# An antibody Fv against a pyrophosphokinase, mutation by mutation

The starting design was an antibody Fv whose loops sat across a helix and a neighbouring loop of its target, 2-amino-4-hydroxy-6-hydroxymethyldihydropteridine pyrophosphokinase from unclassified Elusimicrobiota. All structures and outcomes here were computed from models of the interface, and none was measured.

Target sequence: MTHDCLLALGSNMGRRRAHLRRALGRLARLPGGKILARSRFFETAAVGPRQRRYINLAVRYRTALSPMGLLVELKRLEALGGRKPGRRWGPRPLDIDIIDYGGRRLRGPWLTLPHPRAVQRAFVLAPLQDIAPQWRPAGRATTARLLARLNPAAGTVGVARGGAD

Starting design: VH: EVQLVQSGAEVKKPGSSVKVSCKASGGDFAYYDYSWVRQAPGQGLEWMGAIVLVLGGANYAQKFQGRVTITADESTSTAYMELSSLRSEDTAVYYCARLSAHEIEPTYWGQGTLVTVSS VL: NFMLTQPHSVSESPGKTVTISCTRSSGSIGDSPVQWYQQRPGSAPTTVIYENSKRPSGVPDRFSGSIDSSSNSASLTISGLKTEDEADYYCQSLEESLYRLVFGGGTKLTVL

Computed backbone of the complex, before any changes:
């Protein structure tokens, strides 16, 4: 049995697009895994004063994993993305969030679905416009309407230019 | 090959604590969940809790909340379960089990550890 | 917060087929994968089915698992019964919001 999900991916360290492309390849190899659609790459403002700008994308993703099974695998993929030879706990140049899992609602100590902060994040909503413009988290406004409501000064999000790693 | 080897049988008095170990081999220890499941004589399997290493925490069945502590030592690939304030009804075989949350691999079970609580 | 209900016991003759049911009390049986464990007397449990219908290496293909959304249940089917199949069988699933394992009460299979 498979389920269709919305995932948000980001990287702000190293070869940002390469990390994201590698993560997509690994996602496709998980049980029942299939990338059904992917957004363009977006670039966002740096989160803090000594950080690079993020490259973000969103995907519609099919999986045979349960919500918690998927979360565990995504956390493993994040850890592998930061791993360097001879180091166990390196920097993490990869972030992956479950935004929606087949419309399910969950509230637990490790996972809340739909993602509770996605509706406040331009770097999530802008890529989602490419692949899920009609998504309504918990029956609320569409992705497009939510994005239009965000404060423009909260940070700029735009389509990333080619070759910008 | 995957193996879960548990510590030996224990005889305990009421009110004391027991700590059972489970040494795992055959895989990346930090990748998996380690559950503890007990079975009283003639009874079914009862889940007590698990340590979820990639999420950095343990989760407990409500019945055991406050009495059970599940930990792990990654350097020795060993999971532990400690049950406190023992009573005679805690007499059981205690199993550890290794689970993959992504269901690519089957569950593997330890051999079991008999804990007897008697005065 | 859901329960898995199994019959207390089942019996059948060698060579025949038996099906052991595992009914979920609330939510959908399809929400989380179902595992099946065999436990012979005096032994630790072993996995005979995982991910609803998959067999670990070494488990005979006469063991099969399925789920049925209409009855909200999982089933373990053992064809060509052998006396060595006499054991207790447990189904197990996951309560996703609290990440807790849920076990069925167990079914004693007698092969007569």
């Amino acid at each position: 049995m498979t389920h269709d999900c919305l995932l948000a991916l980001g990287s702000n360290m190293g070869r940002r697009r390469a990390h994201l492309r590698r993560a997509l390849g690994r996602l496709a190899r998980l049980p029942g895994g299939k990338i059904l659609a992917r957004s363009r790459f977006f670039e966002t403002a740096a989160v803090g004063p000594r950080q690079r700008r993020y490259i973000n994308l969103a995907v519609r993703y099919r999986t045979a994993l349960s919500p918690m099974g998927l979360l565990v695998e995504l956390k493993r993929l994040e850890a592998l993305g930061g791993r360097k030879p001879g180091r166990r706990w390196g920097p993490r140049p990869l972030d992956i969030d479950i935004i929606d899992y087949g419309g399910r609602r969950l509230r637990g100590p490790w996972l809340t679905l739909p993602h509770p902060r996605a509706v406040q994040r331009a770097f999530v909503l802008a890529p989602l416009q490419d692949i899920a413009p009609q998504w309504r988290p918990a029956g609320r406004a569409t992705t497009a309407r939510l994005l239009a409501r965000l404060n423009p000064a909260a940070g700029t999000v735009g389509v990333a230019r080619g070759g910008a790693d | 090959e995957v193996q879960l080897v548990q510590s030996g049988a224990e005889v305990k008095k009421p009110g004391s604590s027991v700590k059972v170990s489970c040494k795992a081999s055959g895989g990346d220890f930090a990748y998996y969940d380690y559950s503890w499941v007990r079975q009283a004589p003639g009874q079914g399997l009862e889940w007590m809790g698990a340590i979820v290493l990639v999420l950095g925490g343990a989760n407990y069945a409500q019945k055991f909340q406050g009495r059970v502590t599940i930990t792990a030592d990654e350097s020795t690939s060993t999971a532990y379960m400690e049950l406190s304030s023992l009573r005679s009804e805690d007499t059981a075989v205690y199993y550890c089990a290794r689970l993959s949350a992504h269901e690519i691999e089957p569950t593997y079970w330890g051999q079991g550890t008999l804990v007897t609580v008697s005065s | 917060n859901f329960m898995l209900t199994q019959p207390h016991s089942v019996s059948e003759s060698p060579g025949k087929t038996v099906t052991i049911s595992c009914t979920r009390s609330s939510g959908s049986i399809g929400d989380s994968p179902v595992q099946w464990y065999q436990q012979r007397p005096g032994s630790a449990p072993t996995t005979v089915i995982y991910e609803n219908s998959k067999r670990p290496s070494g488990v005979p293909d006469r063991f099969s698992g399925s789920i049925d959304s209409s009855s909200n249940s999982a089933s373990l089917t053992i064809s060509g019964l052998k006396t060595e199949d006499e054991a207790d069988y447990y189904c197990q699933s996951l309560e996703e919001s609290l990440y807790r394992l849920v076990f069925g009460g167990g079914t004693k299979l007698t092969v007569l």

Numbering is sequential along each chain. Antibody residues are marked VH or VL, and unmarked residues belong to the target.

Along the helix, VH Val54, VH Leu55 and VH Ala101 gathered around Val72, while VH Tyr31 and VH His102 hydrogen-bonded to Glu73. On the target loop, Trp110 lay against VH Leu55, VH Asn59 and VL Tyr99, and Arg104 formed a salt bridge with VL Asp31. Each new design was made from the best one so far, the incumbent, and compared with it.

## CDR-H2 and the CDR3 loops

The first mutation, VH L53D, replaced a CDR-H2 leucine that had no stable contact with the target. The design was predicted to bind more tightly and became the incumbent. The aspartate only grazed Trp89, but nearby VH Leu55 gained a backbone hydrogen bond to Trp110 while losing contact with Leu71. The benefit may have come from how the loop settled.

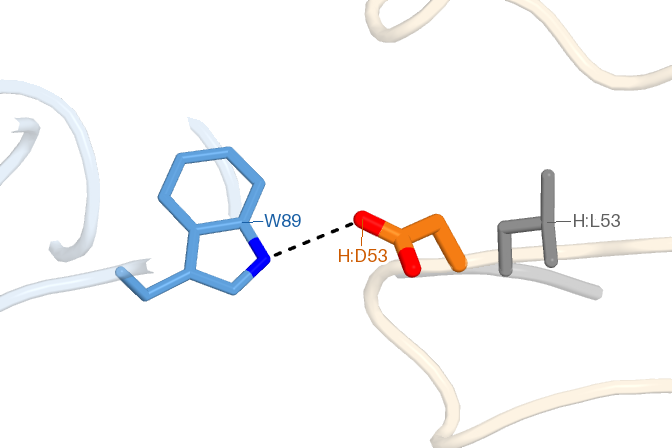
VH L53D near Trp89, with the old side chain in gray, the new one in orange and the target in blue. The close-ups each come from a single predicted structure, whose polar contacts are dashed; some don't hold up in repeat predictions, and the text doesn't count them.

The next design combined VH I104E, VL E95D and VL S97N. VH Ile104 had rested against Pro31 and Leu65, and VL Ser97 against Leu106, while VL Glu95 had no lasting partner. Predicted binding was essentially unchanged, and the incumbent stayed. The new glutamate lost the isoleucine's contacts, the aspartate made none, and the asparagine kept Leu106. The pose shifted and VH Asp28 gained a salt bridge to Arg76, so gains may have offset losses.

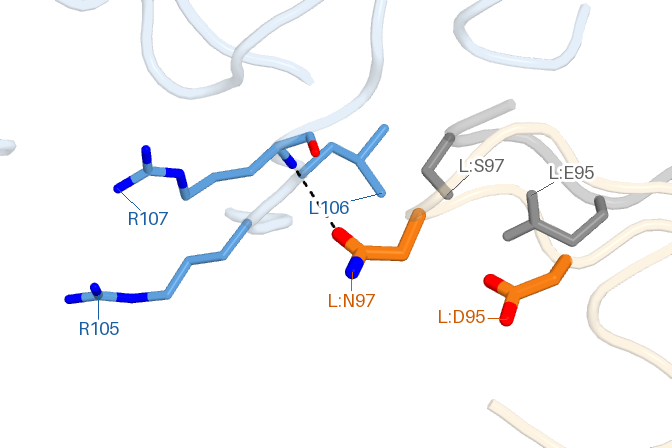
VL S97N and VL E95D beside target Arg105, Leu106 and Arg107.

VH A101M lengthened a small CDR-H3 side chain that touched Val72. This design ranked far lower and was dropped. It could not be placed reliably on the target, leaving no contacts to interpret. Possibly the surrounding loops, as they then stood, could not accommodate methionine.

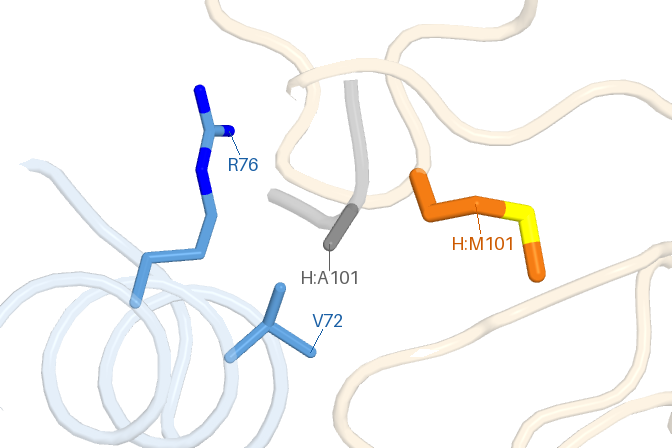
VH A101M with target Val72 and Arg76.

In CDR-L3, VL L98Y put a tyrosine where leucine had leaned on Pro109. Predicted binding was much weaker, so the leucine stayed. No dependable pose emerged, and a poor fit of the larger, rigid ring is only a guess.

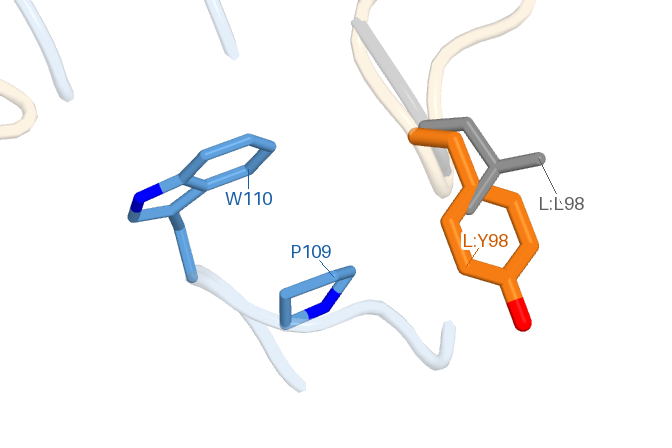
VL L98Y with target Pro109 and Trp110.

VH D53L and VH L55F were made together. The first restored leucine where aspartate grazed Trp89, and the second replaced the leucine that bridged Val72 and Trp110. The pair ranked far below the incumbent and was discarded. Its pose was uncertain. Phenylalanine may have crowded the hydrophobic patch, but its effect cannot be separated from that of undoing an earlier gain.

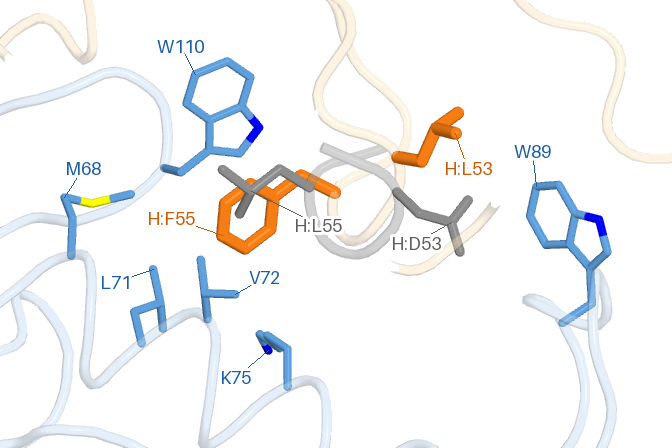
VH L55F and VH D53L with target residues including Val72, Trp89 and Trp110.

## CDR-L2 and the base of CDR-H3

VL S53N exchanged one small polar residue for another at a CDR-L2 position that did not engage the target. Predicted binding stayed about level, and the mutation was not kept. The asparagine found no partner either, which probably explains the indifference.

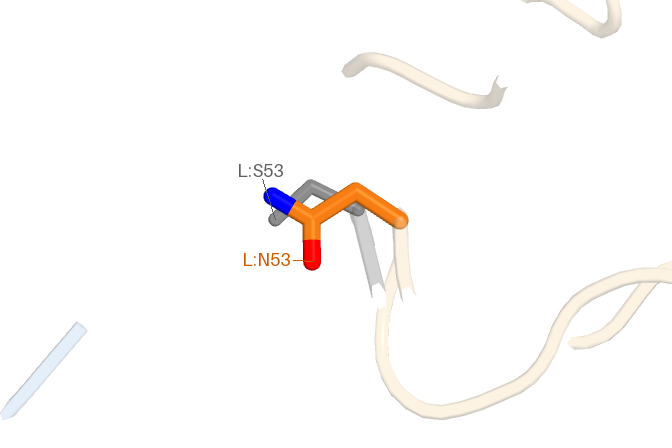
VL S53N, with no target residue close enough to draw.

VH P106G removed a CDR-H3 proline that also lacked a regular target contact. Predicted binding improved, making this the incumbent. Glycine formed no contact itself, but VH Tyr31 traded its hydrogen bond to Glu73 for one to Arg83, VH Leu55 reached Lys75, and VH Ala101 left Val72. Proline restricts the backbone and glycine frees it, so the loops may have settled more favorably.

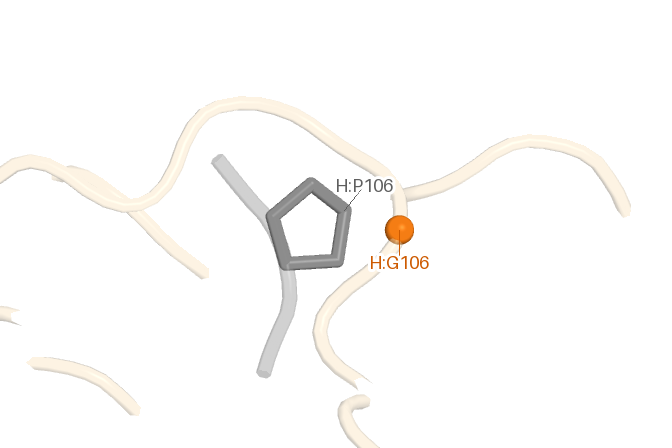
VH P106G, with the old binder laid onto the new pose and no target residue near enough to draw.

## The target's Arg107 loop and Val72 helix

VL S97N was then tried alone, at a serine that lightly brushed the loop from Leu106 to Trp110. The design was predicted to bind more weakly and was set aside. Asparagine hydrogen-bonded to the backbone of Arg107, but VH Tyr31 lost its hold on Arg83. The local gain may have cost more elsewhere than it was worth.

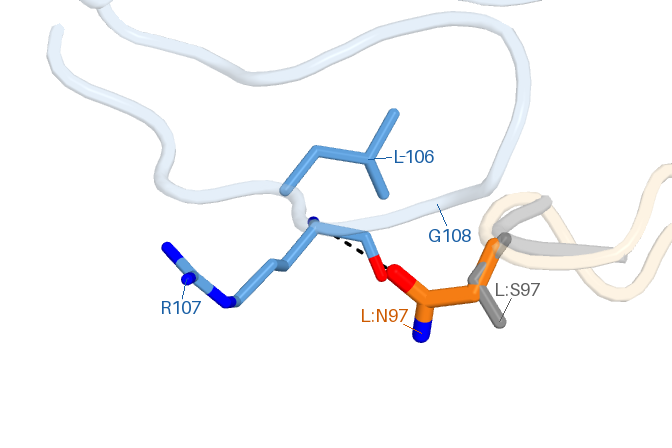
VL S97N beside target Leu106, Arg107 and Gly108.

Another design paired VH D33E with VH A101M. VH Asp33 had formed a salt bridge with Arg76, whereas VH Ala101 now had no stable contact. Predicted binding was stronger, and both mutations were carried forward. In a shifted pose, methionine lay against Met68 and Val72, a plausible match for its flexible, nonpolar side chain. VH Glu33 made no lasting contact, VH Asp28 paired with Arg76, and VH Tyr31 moved onto Val72 and Lys75. Since VH A101M had fared so poorly before, its value apparently depended on VH D33E, the inherited VH P106G, or both.

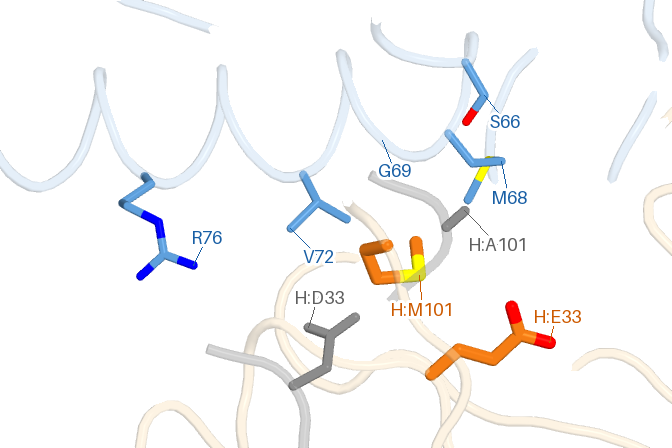
VH A101M and VH D33E with target residues including Met68, Val72 and Arg76.

VL S97N was repeated on this incumbent, where the serine's backbone hydrogen-bonded to those of Arg107 and Gly108. The design ranked about the same, so serine remained. Asparagine kept only the Gly108 bond, and VL Glu96 lost its packing against Arg104 and Leu106. With the bonding done by the backbone, the new side chain seemingly had little to add.

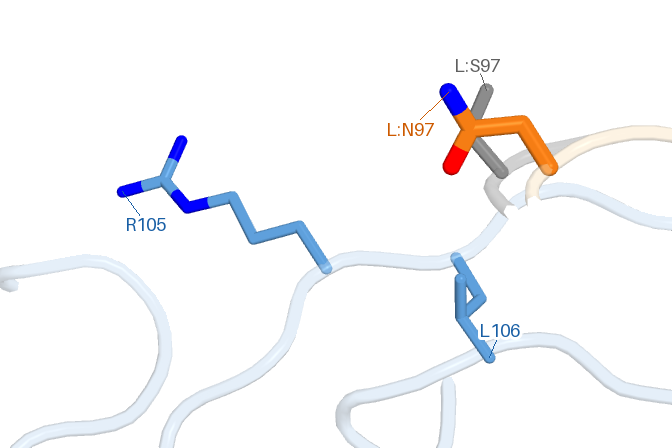
VL S97N near target Arg105 and Leu106.

## The rim of the interface and the Met68–Trp110 patch

VH D53W, VH L99R and VL S97N came as a group. Neither VH residue had a persistent target contact, and the serine had its backbone bonds to Arg107 and Gly108. The design ranked higher and became the incumbent with all three mutations. Neither tryptophan nor arginine engaged the target, and asparagine only skimmed Arg105 through Gly108. Elsewhere, VH His102 gained contact with Gly69 and VL Tyr99 with Pro109. The effect was probably indirect, and no single mutation can take the credit.

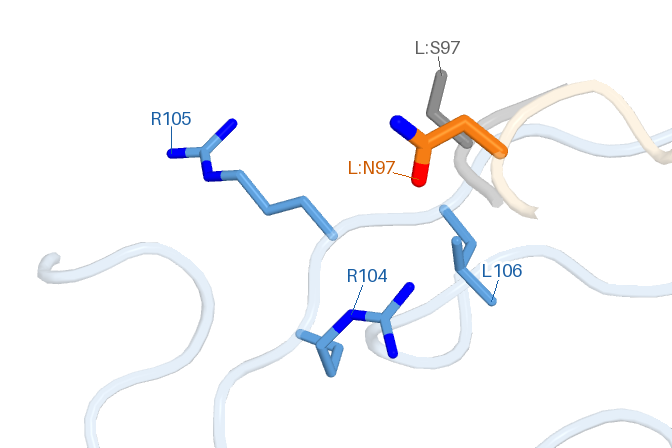
VL S97N with target Arg104, Arg105 and Leu106.

VH G56M added a side chain where glycine had made glancing contact with Trp110. Predicted binding was effectively unchanged, and glycine was retained. Methionine reached Gly86 and Arg88, and VH Trp53 met Pro85. These peripheral contacts may have been too exposed to contribute much.

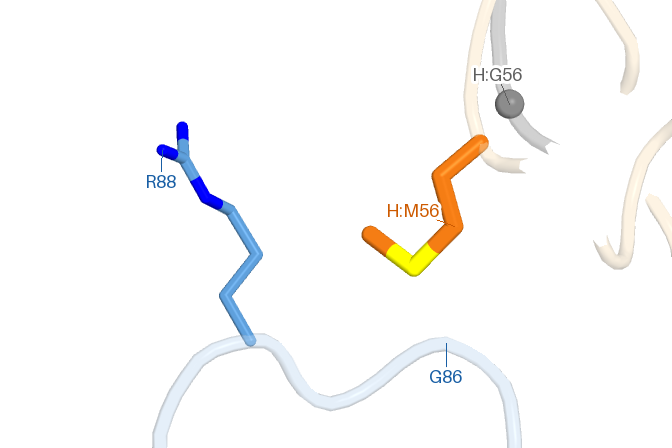
VH G56M beside target Gly86 and Arg88.

VH E33A, VH M101L and VL Y99F were tested together. The glutamate had no regular partner, the methionine touched Met68 and Val72, and the tyrosine touched Met68, Pro109 and Trp110. Predicted binding was reduced, and the incumbent stood. Alanine made no contact, leucine kept Val72 but missed Met68, and phenylalanine lost Pro109. Trp110 also lost its packing with VH Val52 and its hydrogen bond to the VH Gly57 backbone. Thinner coverage of this patch is a likely cause, though the individual effects were not isolated.

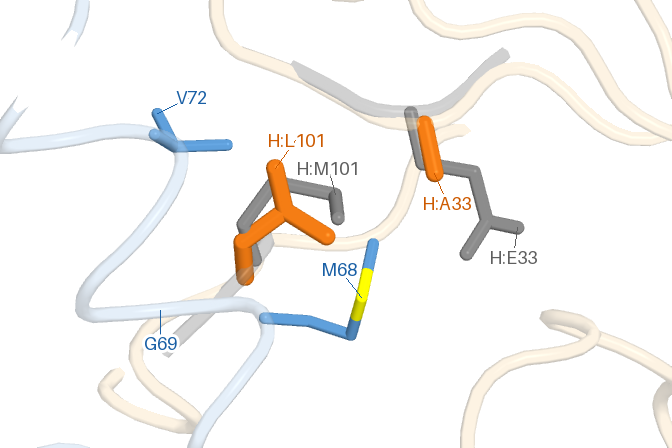
VH M101L and VH E33A with target Met68, Gly69 and Val72.

VL P56A and VL R100N altered positions in CDR-L2 and CDR-L3 that had no sustained contact with the target. The design ranked roughly level with the incumbent and was not adopted. Neither new residue found a partner. VL Tyr99 lost Pro109, suggesting that this contact alone was not decisive.

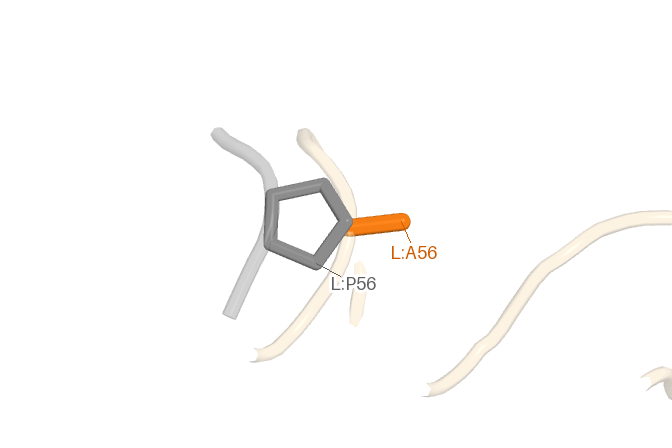
VL P56A, with no target residue within drawing distance.

## The interface as a whole

The best design overall was the one produced by adding VH D53W, VH L99R and VL S97N. Relative to the start, it carried D33E, L53W, L99R, A101M and P106G in VH, and S97N in VL. It ranked far above the starting design, and its interface was predicted with confidence.

Best design: VH: EVQLVQSGAEVKKPGSSVKVSCKASGGDFAYYEYSWVRQAPGQGLEWMGAIVWVLGGANYAQKFQGRVTITADESTSTAYMELSSLRSEDTAVYYCARRSMHEIEGTYWGQGTLVTVSS VL: NFMLTQPHSVSESPGKTVTISCTRSSGSIGDSPVQWYQQRPGSAPTTVIYENSKRPSGVPDRFSGSIDSSSNSASLTISGLKTEDEADYYCQSLEENLYRLVFGGGTKLTVL

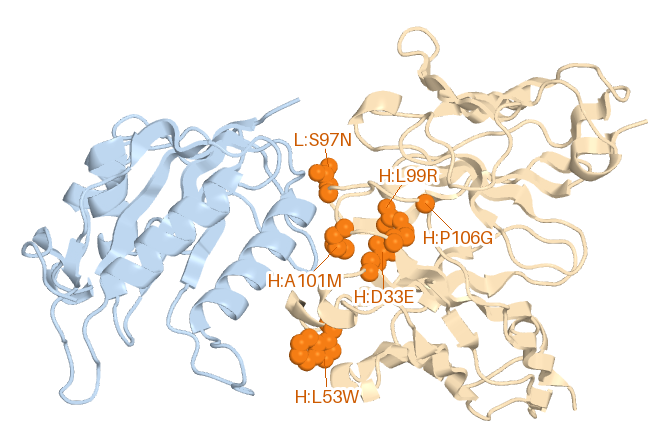
The whole final complex, with the target in pale blue, the binder in pale orange and side chains that differ from the start as orange spheres.

The predictions favored a binder that covered the hydrophobic surface of Met68, Val72 and Trp110. That meant a long, flexible methionine at VH 101, an aliphatic leucine at VH 55 and an aromatic tyrosine at VL 99, with VH Val52, VH Asn59 and the VH Gly57 backbone also meeting Trp110. Along the helix, VH Tyr31 lay against Val72, Lys75 and Arg76, and VH His102 hydrogen-bonded to Glu73. Acidic side chains suited the flanking arginines, with VH Asp28 pairing with Arg76 and VL Glu96 with Arg104. Away from the contacts, glycine was preferred to proline at VH 106.

The predictions argued against tyrosine at VL 98, against VH L55F together with VH D53L, and against combining VH E33A, VH M101L and VL Y99F. Extra contacts at the rim brought no clear benefit. Methionine at VH 101 was favored only in designs that also carried VH Glu33 and VH Gly106, so those residues are best kept together.